# Editing a minibinder against Asp2

The target was the accessory Sec system protein Asp2 from Bacillales, possibly a single domain of it.

Target sequence: MFTCMPAAEVYDNYLMTDRMFPKFFNGIERSLVKNVHTMRIMDLNCSHGSHYINSTNNHDLETDISNAIHRVKDELGIEEDDIVLYGASKGGTGSLYYGAKLDLKCLAIDPIISLGEYNVKDDHFLKGLRKEDISEDINNNLSKQSTKEKHIIGSENVKFNFSMISKIQGNNINKINKVDEHIKSHPDVSRNSIPEQLMLLNKMLLNK

Starting binder: QNKKDDYISGFAIILTKNDDGPKPRFMFFPGKNGSGLTKEELEELQKIEEDSPKMTLEELEEKLTEVFEKIEKRIEEELQ

Predicted complex (target, then binder):
Amino acid sequence: MFTCMPAAEVYDNYLMTDRMFPKFFNGIERSLVKNVHTMRIMDLNCSHGSHYINSTNNHDLETDISNAIHRVKDELGIEEDDIVLYGASKGGTGSLYYGAKLDLKCLAIDPIISLGEYNVKDDHFLKGLRKEDISEDINNNLSKQSTKEKHIIGSENVKFNFSMISKIQGNNINKINKVDEHIKSHPDVSRNSIPEQLMLLNKMLLNK
Amino acid sequence: QNKKDDYISGFAIILTKNDDGPKPRFMFFPGKNGSGLTKEELEELQKIEEDSPKMTLEELEEKLTEVFEKIEKRIEEELQ
Repeated sequence: MFTCMPAAEVYDNYLMTDRMFPKFFNGIERSLVKNVHTMRIMDLNCSHGSHYINSTNNHDLETDISNAIHRVKDELGIEEDDIVLYGASKGGTGSLYYGAKLDLKCLAIDPIISLGEYNVKDDHFLKGLRKEDISEDINNNLSKQSTKEKHIIGSENVKFNFSMISKIQGNNINKINKVDEHIKSHPDVSRNSIPEQLMLLNKMLLNK
Repeated sequence: QNKKDDYISGFAIILTKNDDGPKPRFMFFPGKNGSGLTKEELEELQKIEEDSPKMTLEELEEKLTEVFEKIEKRIEEELQ
């Protein structure tokens, strides 16, 4: 059994040695079923990562990540059904994007499908570097083949991302609207859905 | 075009579960074929990738930190 997840990002630090080893969901392994291998991917493309997708200055990242996942799968002797992609925010973008592209089980928590609202906050961050809206690319891949369960957790209280999640359509796409008084902004979605995340991850890792 | 992060696109750390505890593995994603790295730097990273299953995770992280600190120092010196 294998889960692939992003490393956490140190947002305001451009020195690579300060960015190298933050862990998204540190200690998650204690909450997973037994015999789960983990793969943590650090995105160092651009100043603060490119959300695991190609940028105008790097057209190889998607190929490199896809090849790495397949290489680890083959080396460990793992079936495609035993792979679960997982992430929140920009890691949720990666989880959903590669879940659609490779037709793998995934869990994406409040993924950043469009840069729209983020462009307003920091015009220099990914403006002109990452494709602004990847919803059509995701839907095109889902239309080619989508046989594995894919889960997206969002919240109507985070209106922009929720509206972008509504554009994702395909076979085996399951959307959860987390309605919770403690969800007021984007970071709150992941923090307030941990039980749902662990339930879905362990279900997918057990292959049902 | 003084972007340090263009010299490497990223990397992965894999932890495999086994009877002797978790076993690490390092894989790196060179940018445009390692275009920001010297030949010696690229060879050192390839050697670490090859040797990573023989290390503890702590040893691997210490080694990678050491190597990337040297690379960043070289790049900063070249930008001055």

All structures and effects on binding were computed, not measured.

## F11E and I14Q

For F11E with I14Q, the predicted outcome was a large loss of affinity. In the binder's first strand, F11 had nestled against target M20, F21, M42 and L44, and I14 against target M39 and V72. The strand slipped: Q14 paired with the target's R40 backbone, and E11 landed beside target L61, I65 and D64. A carboxylate among hydrophobic residues and near another acid was probably costly. Neither edit was kept.

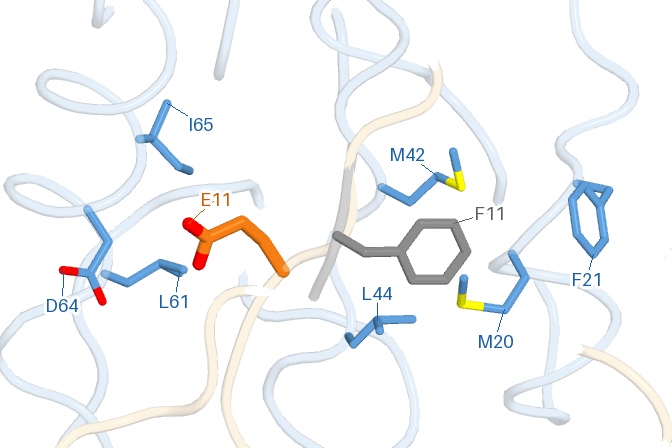
F11E beside target M20, F21, M42, L44, L61, D64 and I65, with the old side chain gray, the new one orange and target residues blue. Here and below, any dashes link polar atoms that lie close in one sampled model; the text goes by what most predictions agree on, which may be fewer bonds.

## R25D and P30N

The variant with R25D and P30N may well have bound far less tightly than the parent sequence, by prediction. In the binder's second strand, R25 had formed a salt bridge with target E75, despite lying near target R71. The short, acidic D25 made no lasting contact, and binder E49 lost its bridge to R71. Either residue at position 30 only grazed target D64, so the lost charge pairs seemed the likelier cause. The parent sequence stayed.

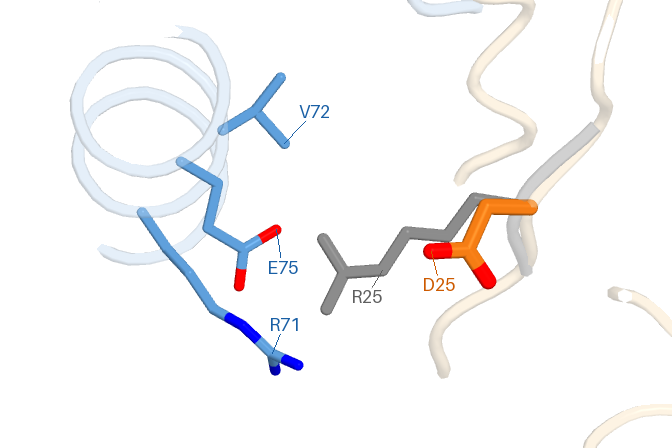
R25D with target R71, V72 and E75.

## F11Y and E72S

The F11Y and E72S variant showed reduced predicted binding. Y11 retained most of phenylalanine's contacts and hydrogen-bonded to the target's M20 backbone. In the binder's second helix, E72 had rested against target L15 and M16 and bonded to the M16 backbone, whereas S72 lost touch. Serine may have been too short, though the added hydroxyl at position 11 could also have contributed. Both edits were dropped.

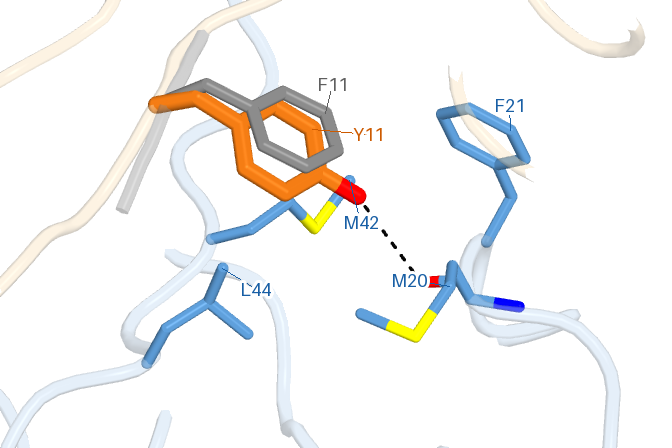
F11Y among target M20, F21, M42 and L44.

## D5V and I14Y

Against the parent sequence, D5V with I14Y lost on predicted affinity. In the binder's N-terminal loop, D5 had touched target C46 and hydrogen-bonded to the target's S47 backbone. Valine, with no polar side-chain group, did neither. Binder Y14 still met target M39 and V72 and added a bond to target E75, apparently too little compensation. The pair was discarded.

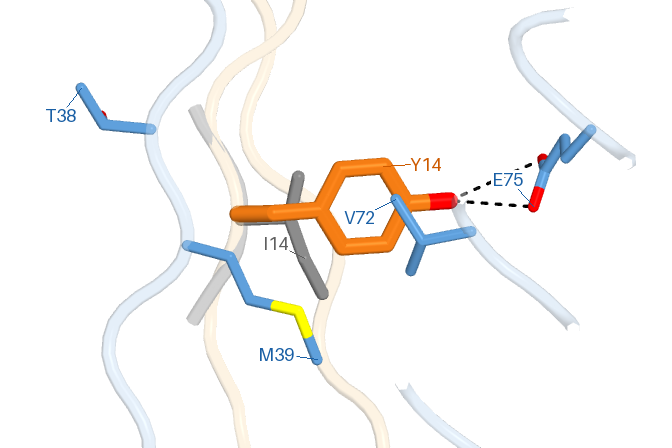
I14Y with target T38, M39, V72 and E75.

## D6N and E49Y

With D6N and E49Y, modelled binding dropped. Binder loop residue D6 had hydrogen-bonded to target N57, which N6 merely brushed. In the binder's first helix, Y49 replaced glutamate's salt bridge to target R71 with a hydrogen bond. Each edit removed a negative charge and plausibly weakened a polar contact. Neither was retained.

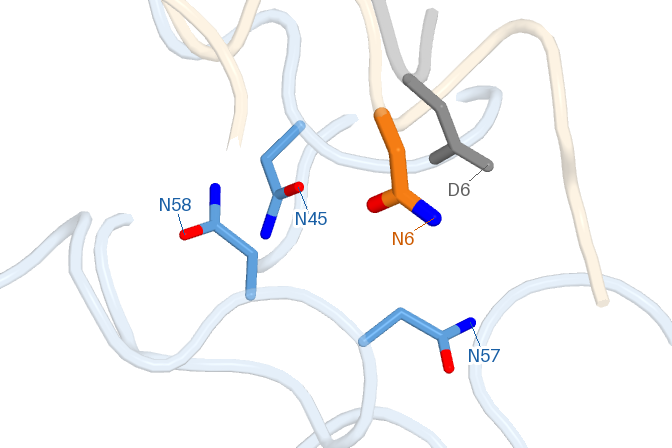
D6N near target N45, N57 and N58.

## K4R and D5Y

For K4R with D5Y, the predicted outcome was a gain of affinity. Binder K4 had grazed target Y14, and R4 found no stable partner. Binder Y5 left aspartate's site at target C46 and S47 and laid its ring against target H124.

The binder also resettled. Its S9 gave up backbone pairing with target L44 and N45, its I8 paired with target C46, and its D6 and I8 backbones bonded to target N57. This new alignment may have mattered more than either side chain. The variant became the parent sequence.

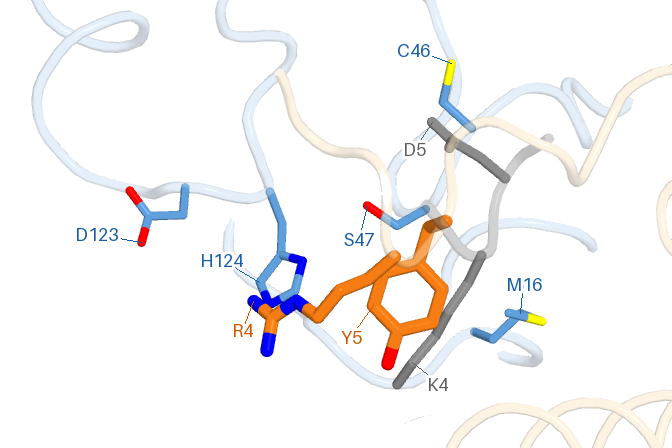
D5Y and K4R with target M16, C46, S47, D123 and H124, the old binder overlaid on the new pose.

## S9V and N18Y

Predictions suggested that S9V with N18Y bound less tightly than the parent sequence. In the loop after the binder's first strand, N18 had hydrogen-bonded to the backbone of target E29, V33, N35 and V36. The bulky Y18 lost that whole network, probably because it could not fit where the small amide had. Binder S9 had only skimmed the target, while V9 paired with the target's L44 backbone, recalling the starting alignment. Both edits were set aside.

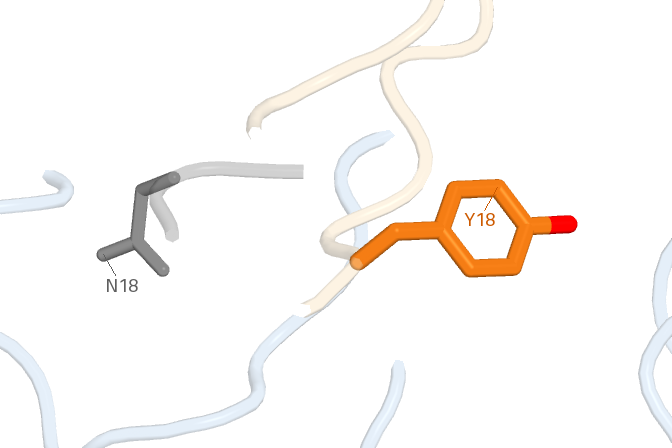
N18Y, with the old binder overlaid on the new pose and no target residue near enough to draw.

## I14Y and K32Y

The I14Y and K32Y variant showed weaker computed binding. In the parent sequence, binder I14 now paired with the target's R40 backbone and touched target M42. Tyrosine preserved both contacts and also reached target F21. In a binder loop, K32 had lain against target D60, whereas Y32 moved to target N58. Removing a positive charge beside an acid may have hurt, but the contacts did not settle the cause. The parent sequence was unchanged.

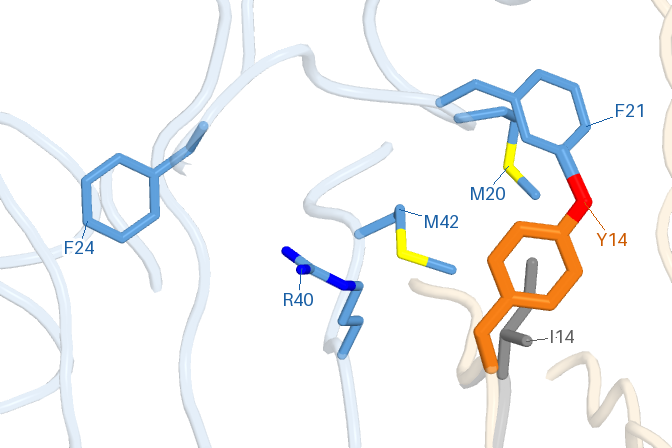
I14Y with target M20, F21, F24, R40 and M42.

## R4K and K17D

Compared with the parent sequence, R4K with K17D lost on modelled affinity. Binder K4 touched target Y14, where arginine had been free. At the end of the binder's first strand, K17 had lain along target N35 and H37. D17 hydrogen-bonded to both but lost that packing. The binder slid back toward its starting alignment, losing the pairing of its I8 with target C46, which may explain the decline. Neither edit was carried forward.

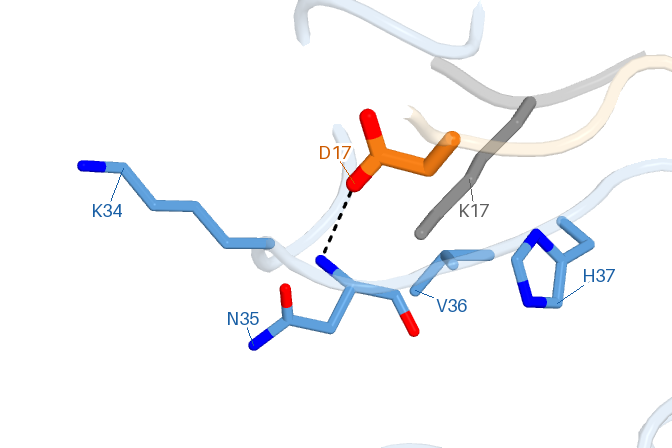
K17D beside target K34, N35, V36 and H37.

## N2S and K32E

When N2S and K32E were tried, binding fell in the model. Near the binder's N-terminus, N2 had touched target H124, while S2 only brushed target L129. Binder E32 gained hydrogen bonds to target H59 and D60 but put a negative charge beside the acidic D60. Repulsion there, along with another slide toward the starting alignment, may have outweighed the new bonds. Both edits were dropped.

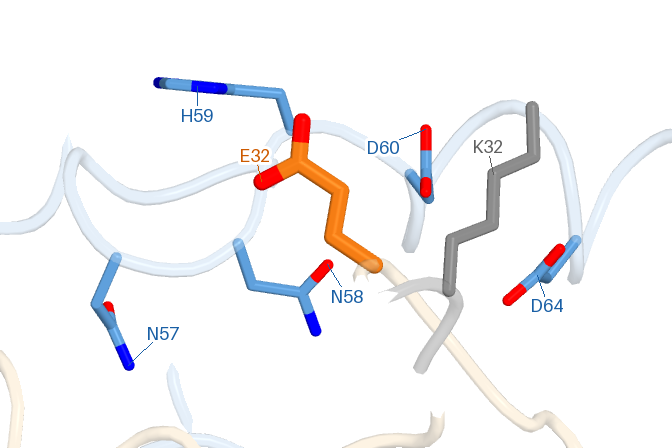
K32E with target N57, N58, H59, D60 and D64.

## R4G and F28M

For R4G with F28M, the prediction was a loss of affinity. Neither arginine nor glycine at binder position 4 held on to the target. In the binder's second strand, F28 had leaned on target L44, a contact the more flexible methionine did not maintain. Glycine may also have loosened the N-terminal loop, where binder Y5 left target H124 and binder D6 left target N57. The parent sequence stood.

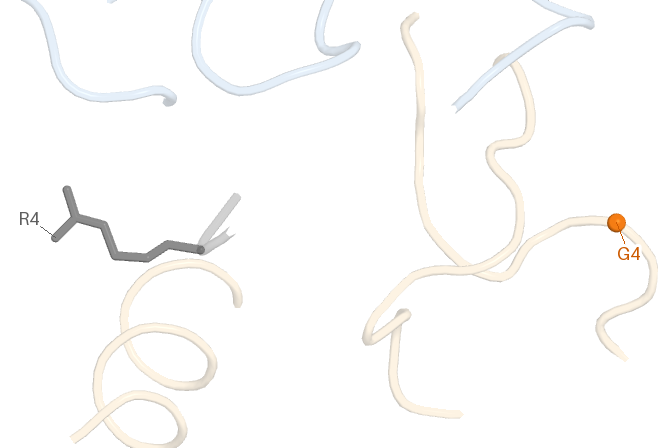
R4G, with the old binder overlaid on the new pose and no target residue within drawing range.

## N18Y and E69S

The variant carrying N18Y and E69S was expected to bind less tightly than the parent sequence. In the binder's second helix, position 69 only grazed target T17 before and after. Binder Y18 again abandoned asparagine's bonds to the target backbone, and the alignment again slipped. The repeat with a different companion edit pointed toward N18Y as the liability. The pair was discarded.

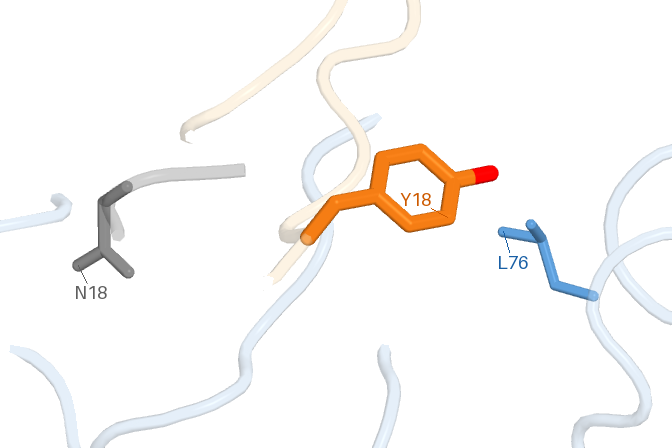
N18Y with target L76, the old binder overlaid on the new pose.

## I14V and K17Y

The I14V and K17Y variant showed essentially unchanged predicted binding. Binder V14, β-branched like isoleucine, preserved the pairing with target R40 and the contact with target M42. Binder Y17 kept lysine's contacts with target N35 and H37 and added target V36, while binder D19 lost its bond to N35. With the main contacts conserved, a tie made chemical sense. The parent sequence was retained.

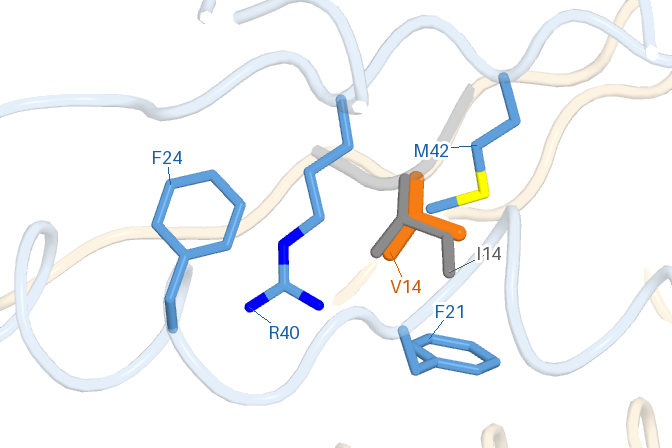
I14V with target F21, F24, R40 and M42.

## K17G and N18Q

Against the parent sequence, K17G with N18Q roughly tied on predicted affinity. Binder G17 only skimmed target V36 and H37, so lysine's packing appeared dispensable. Binder Q18 lost part of asparagine's network but still bonded to the backbone of target V33 and N35 and touched target K34 and V36. A longer amide seemed to serve where tyrosine had not. Neither edit was adopted.

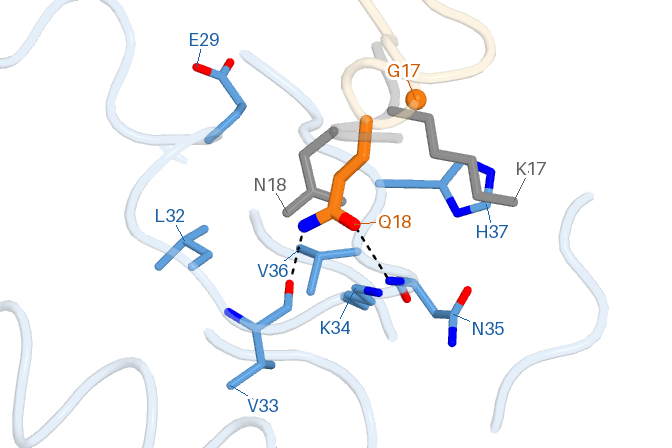
N18Q and K17G along target E29, L32, V33, K34, N35, V36 and H37.

## K3R and E72D

With K3R and E72D, modelled binding rose. Binder K3 had been unengaged, whereas R3 bonded through its backbone to target S47, as binder Y5 now did after leaving target H124. Binder D72 kept glutamate's contacts with target L15 and M16 and added hydrogen bonds to the backbone and side chain of target T17. The shorter acid may have suited this loop-to-helix junction better, though the gain could not be assigned to one edit. This variant became the parent sequence.

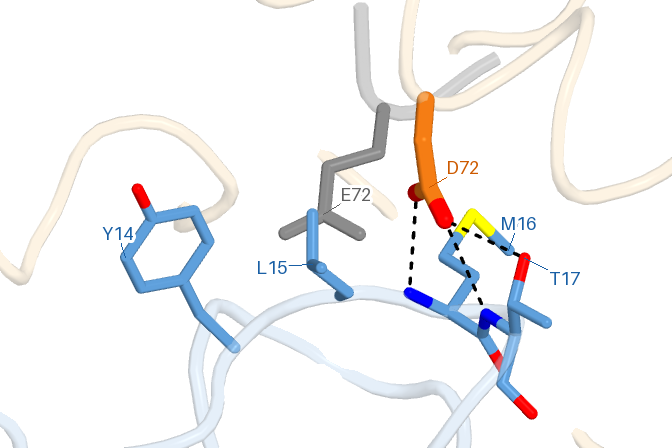
E72D with target Y14, L15, M16 and T17.

## K17D and T65I

For K17D with T65I, the computed outcome was a large loss of affinity. In the binder's second helix, I65 made firmer contact with target F21 than threonine had. Binder D17 again traded packing for hydrogen bonds to target N35 and H37, and the binder slid back, losing bonds to target C46, S47 and N57. Since variants with glycine or tyrosine here had tied, aspartate itself may have favored the slip, rather than the absence of lysine. Both edits were dropped.

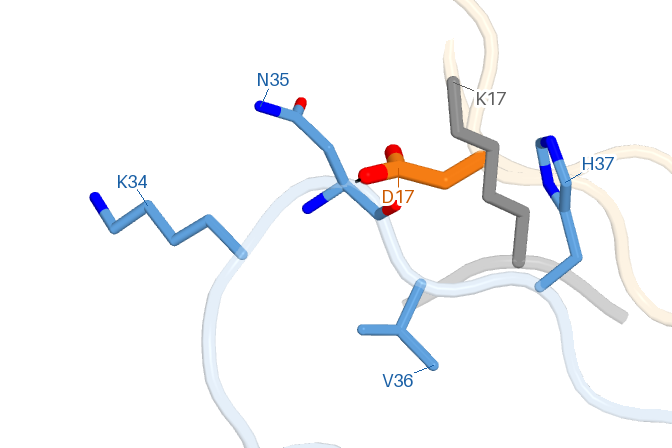
K17D next to target K34, N35, V36 and H37.

## R3D and R4Y

By prediction, R3D with R4Y may well have bound as tightly as the parent sequence. Binder R3 had bonded to target S47, and binder R4 had by now settled against target Y14. D3 instead touched that tyrosine and bonded to target H124, while binder Y4 met target H124 and L129. The loop seemed to exchange one set of contacts for a comparable one. The parent sequence stayed.

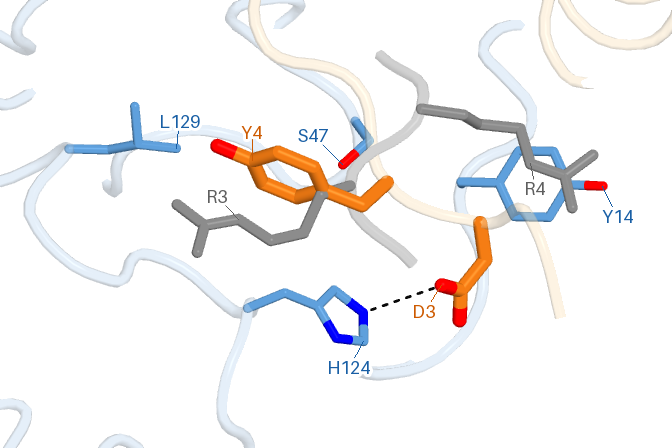
R3D and R4Y with target Y14, S47, H124 and L129, the old binder overlaid on the new pose.

## I14P and E61Q

The I14P and E61Q variant showed sharply reduced predicted binding. Binder P14 lost both the pairing with target R40 and the contact with target M42. Proline lacks a backbone NH and fits poorly in strands, making it the likelier cause. In the second helix, binder Q61 and L64 both lost contact with target F21 as the binder moved. Neither edit was kept.

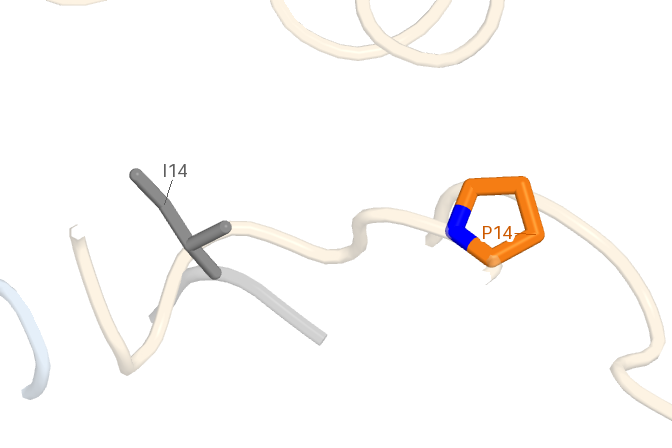
I14P, with the old binder overlaid on the new pose and no target residue close enough to show.

## The resulting design

The best design carried K3R, K4R, D5Y and E72D. It was predicted to bind far better than the starting binder, with a confidently modelled interface.

Final binder: QNRRYDYISGFAIILTKNDDGPKPRFMFFPGKNGSGLTKEELEELQKIEEDSPKMTLEELEEKLTEVFEKIDKRIEEELQ

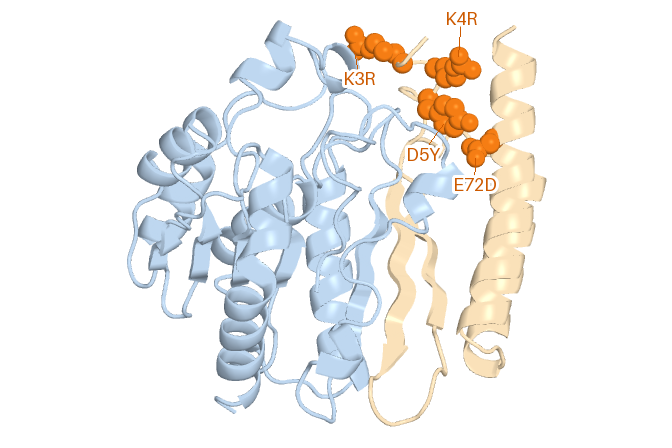
The whole final complex, with the target pale blue, the binder pale orange and side chains that differ from the start as orange spheres.

## What the predictions favor against Asp2

Because edits came in pairs, preferences at single positions remain inferences. The predictions favor a binder strand paired along target T38 to C46, with binder I8 opposite C46, G10 opposite L44 and N45, A12 opposite M42, I14 opposite R40 and T16 opposite T38. Hydrophobic side chains suit this strand: binder F11 against target I41, L61 and I65, binder L15 against target M39, V72 and L76, and isoleucine or valine at position 14.

Around the strand, the models favor an N-terminal loop bonded to target S47 and N57, tyrosine at binder position 5, and an amide side chain at 18 for the backbone around target V33 to V36. Binder F28 covers target L44, and binder F68 covers target M16 and M20. Aspartate at binder position 72 suits target M16 and T17. Positive charges at binder positions 25 and 32 complement target E75 and D60/D64, respectively.

The predictions argue against acids at binder positions 11, 17, 25 and 32, proline at 14 and tyrosine at 18. Extra hydrogen bonds offered little protection when a variant also lost its packing or slipped out of the favored alignment.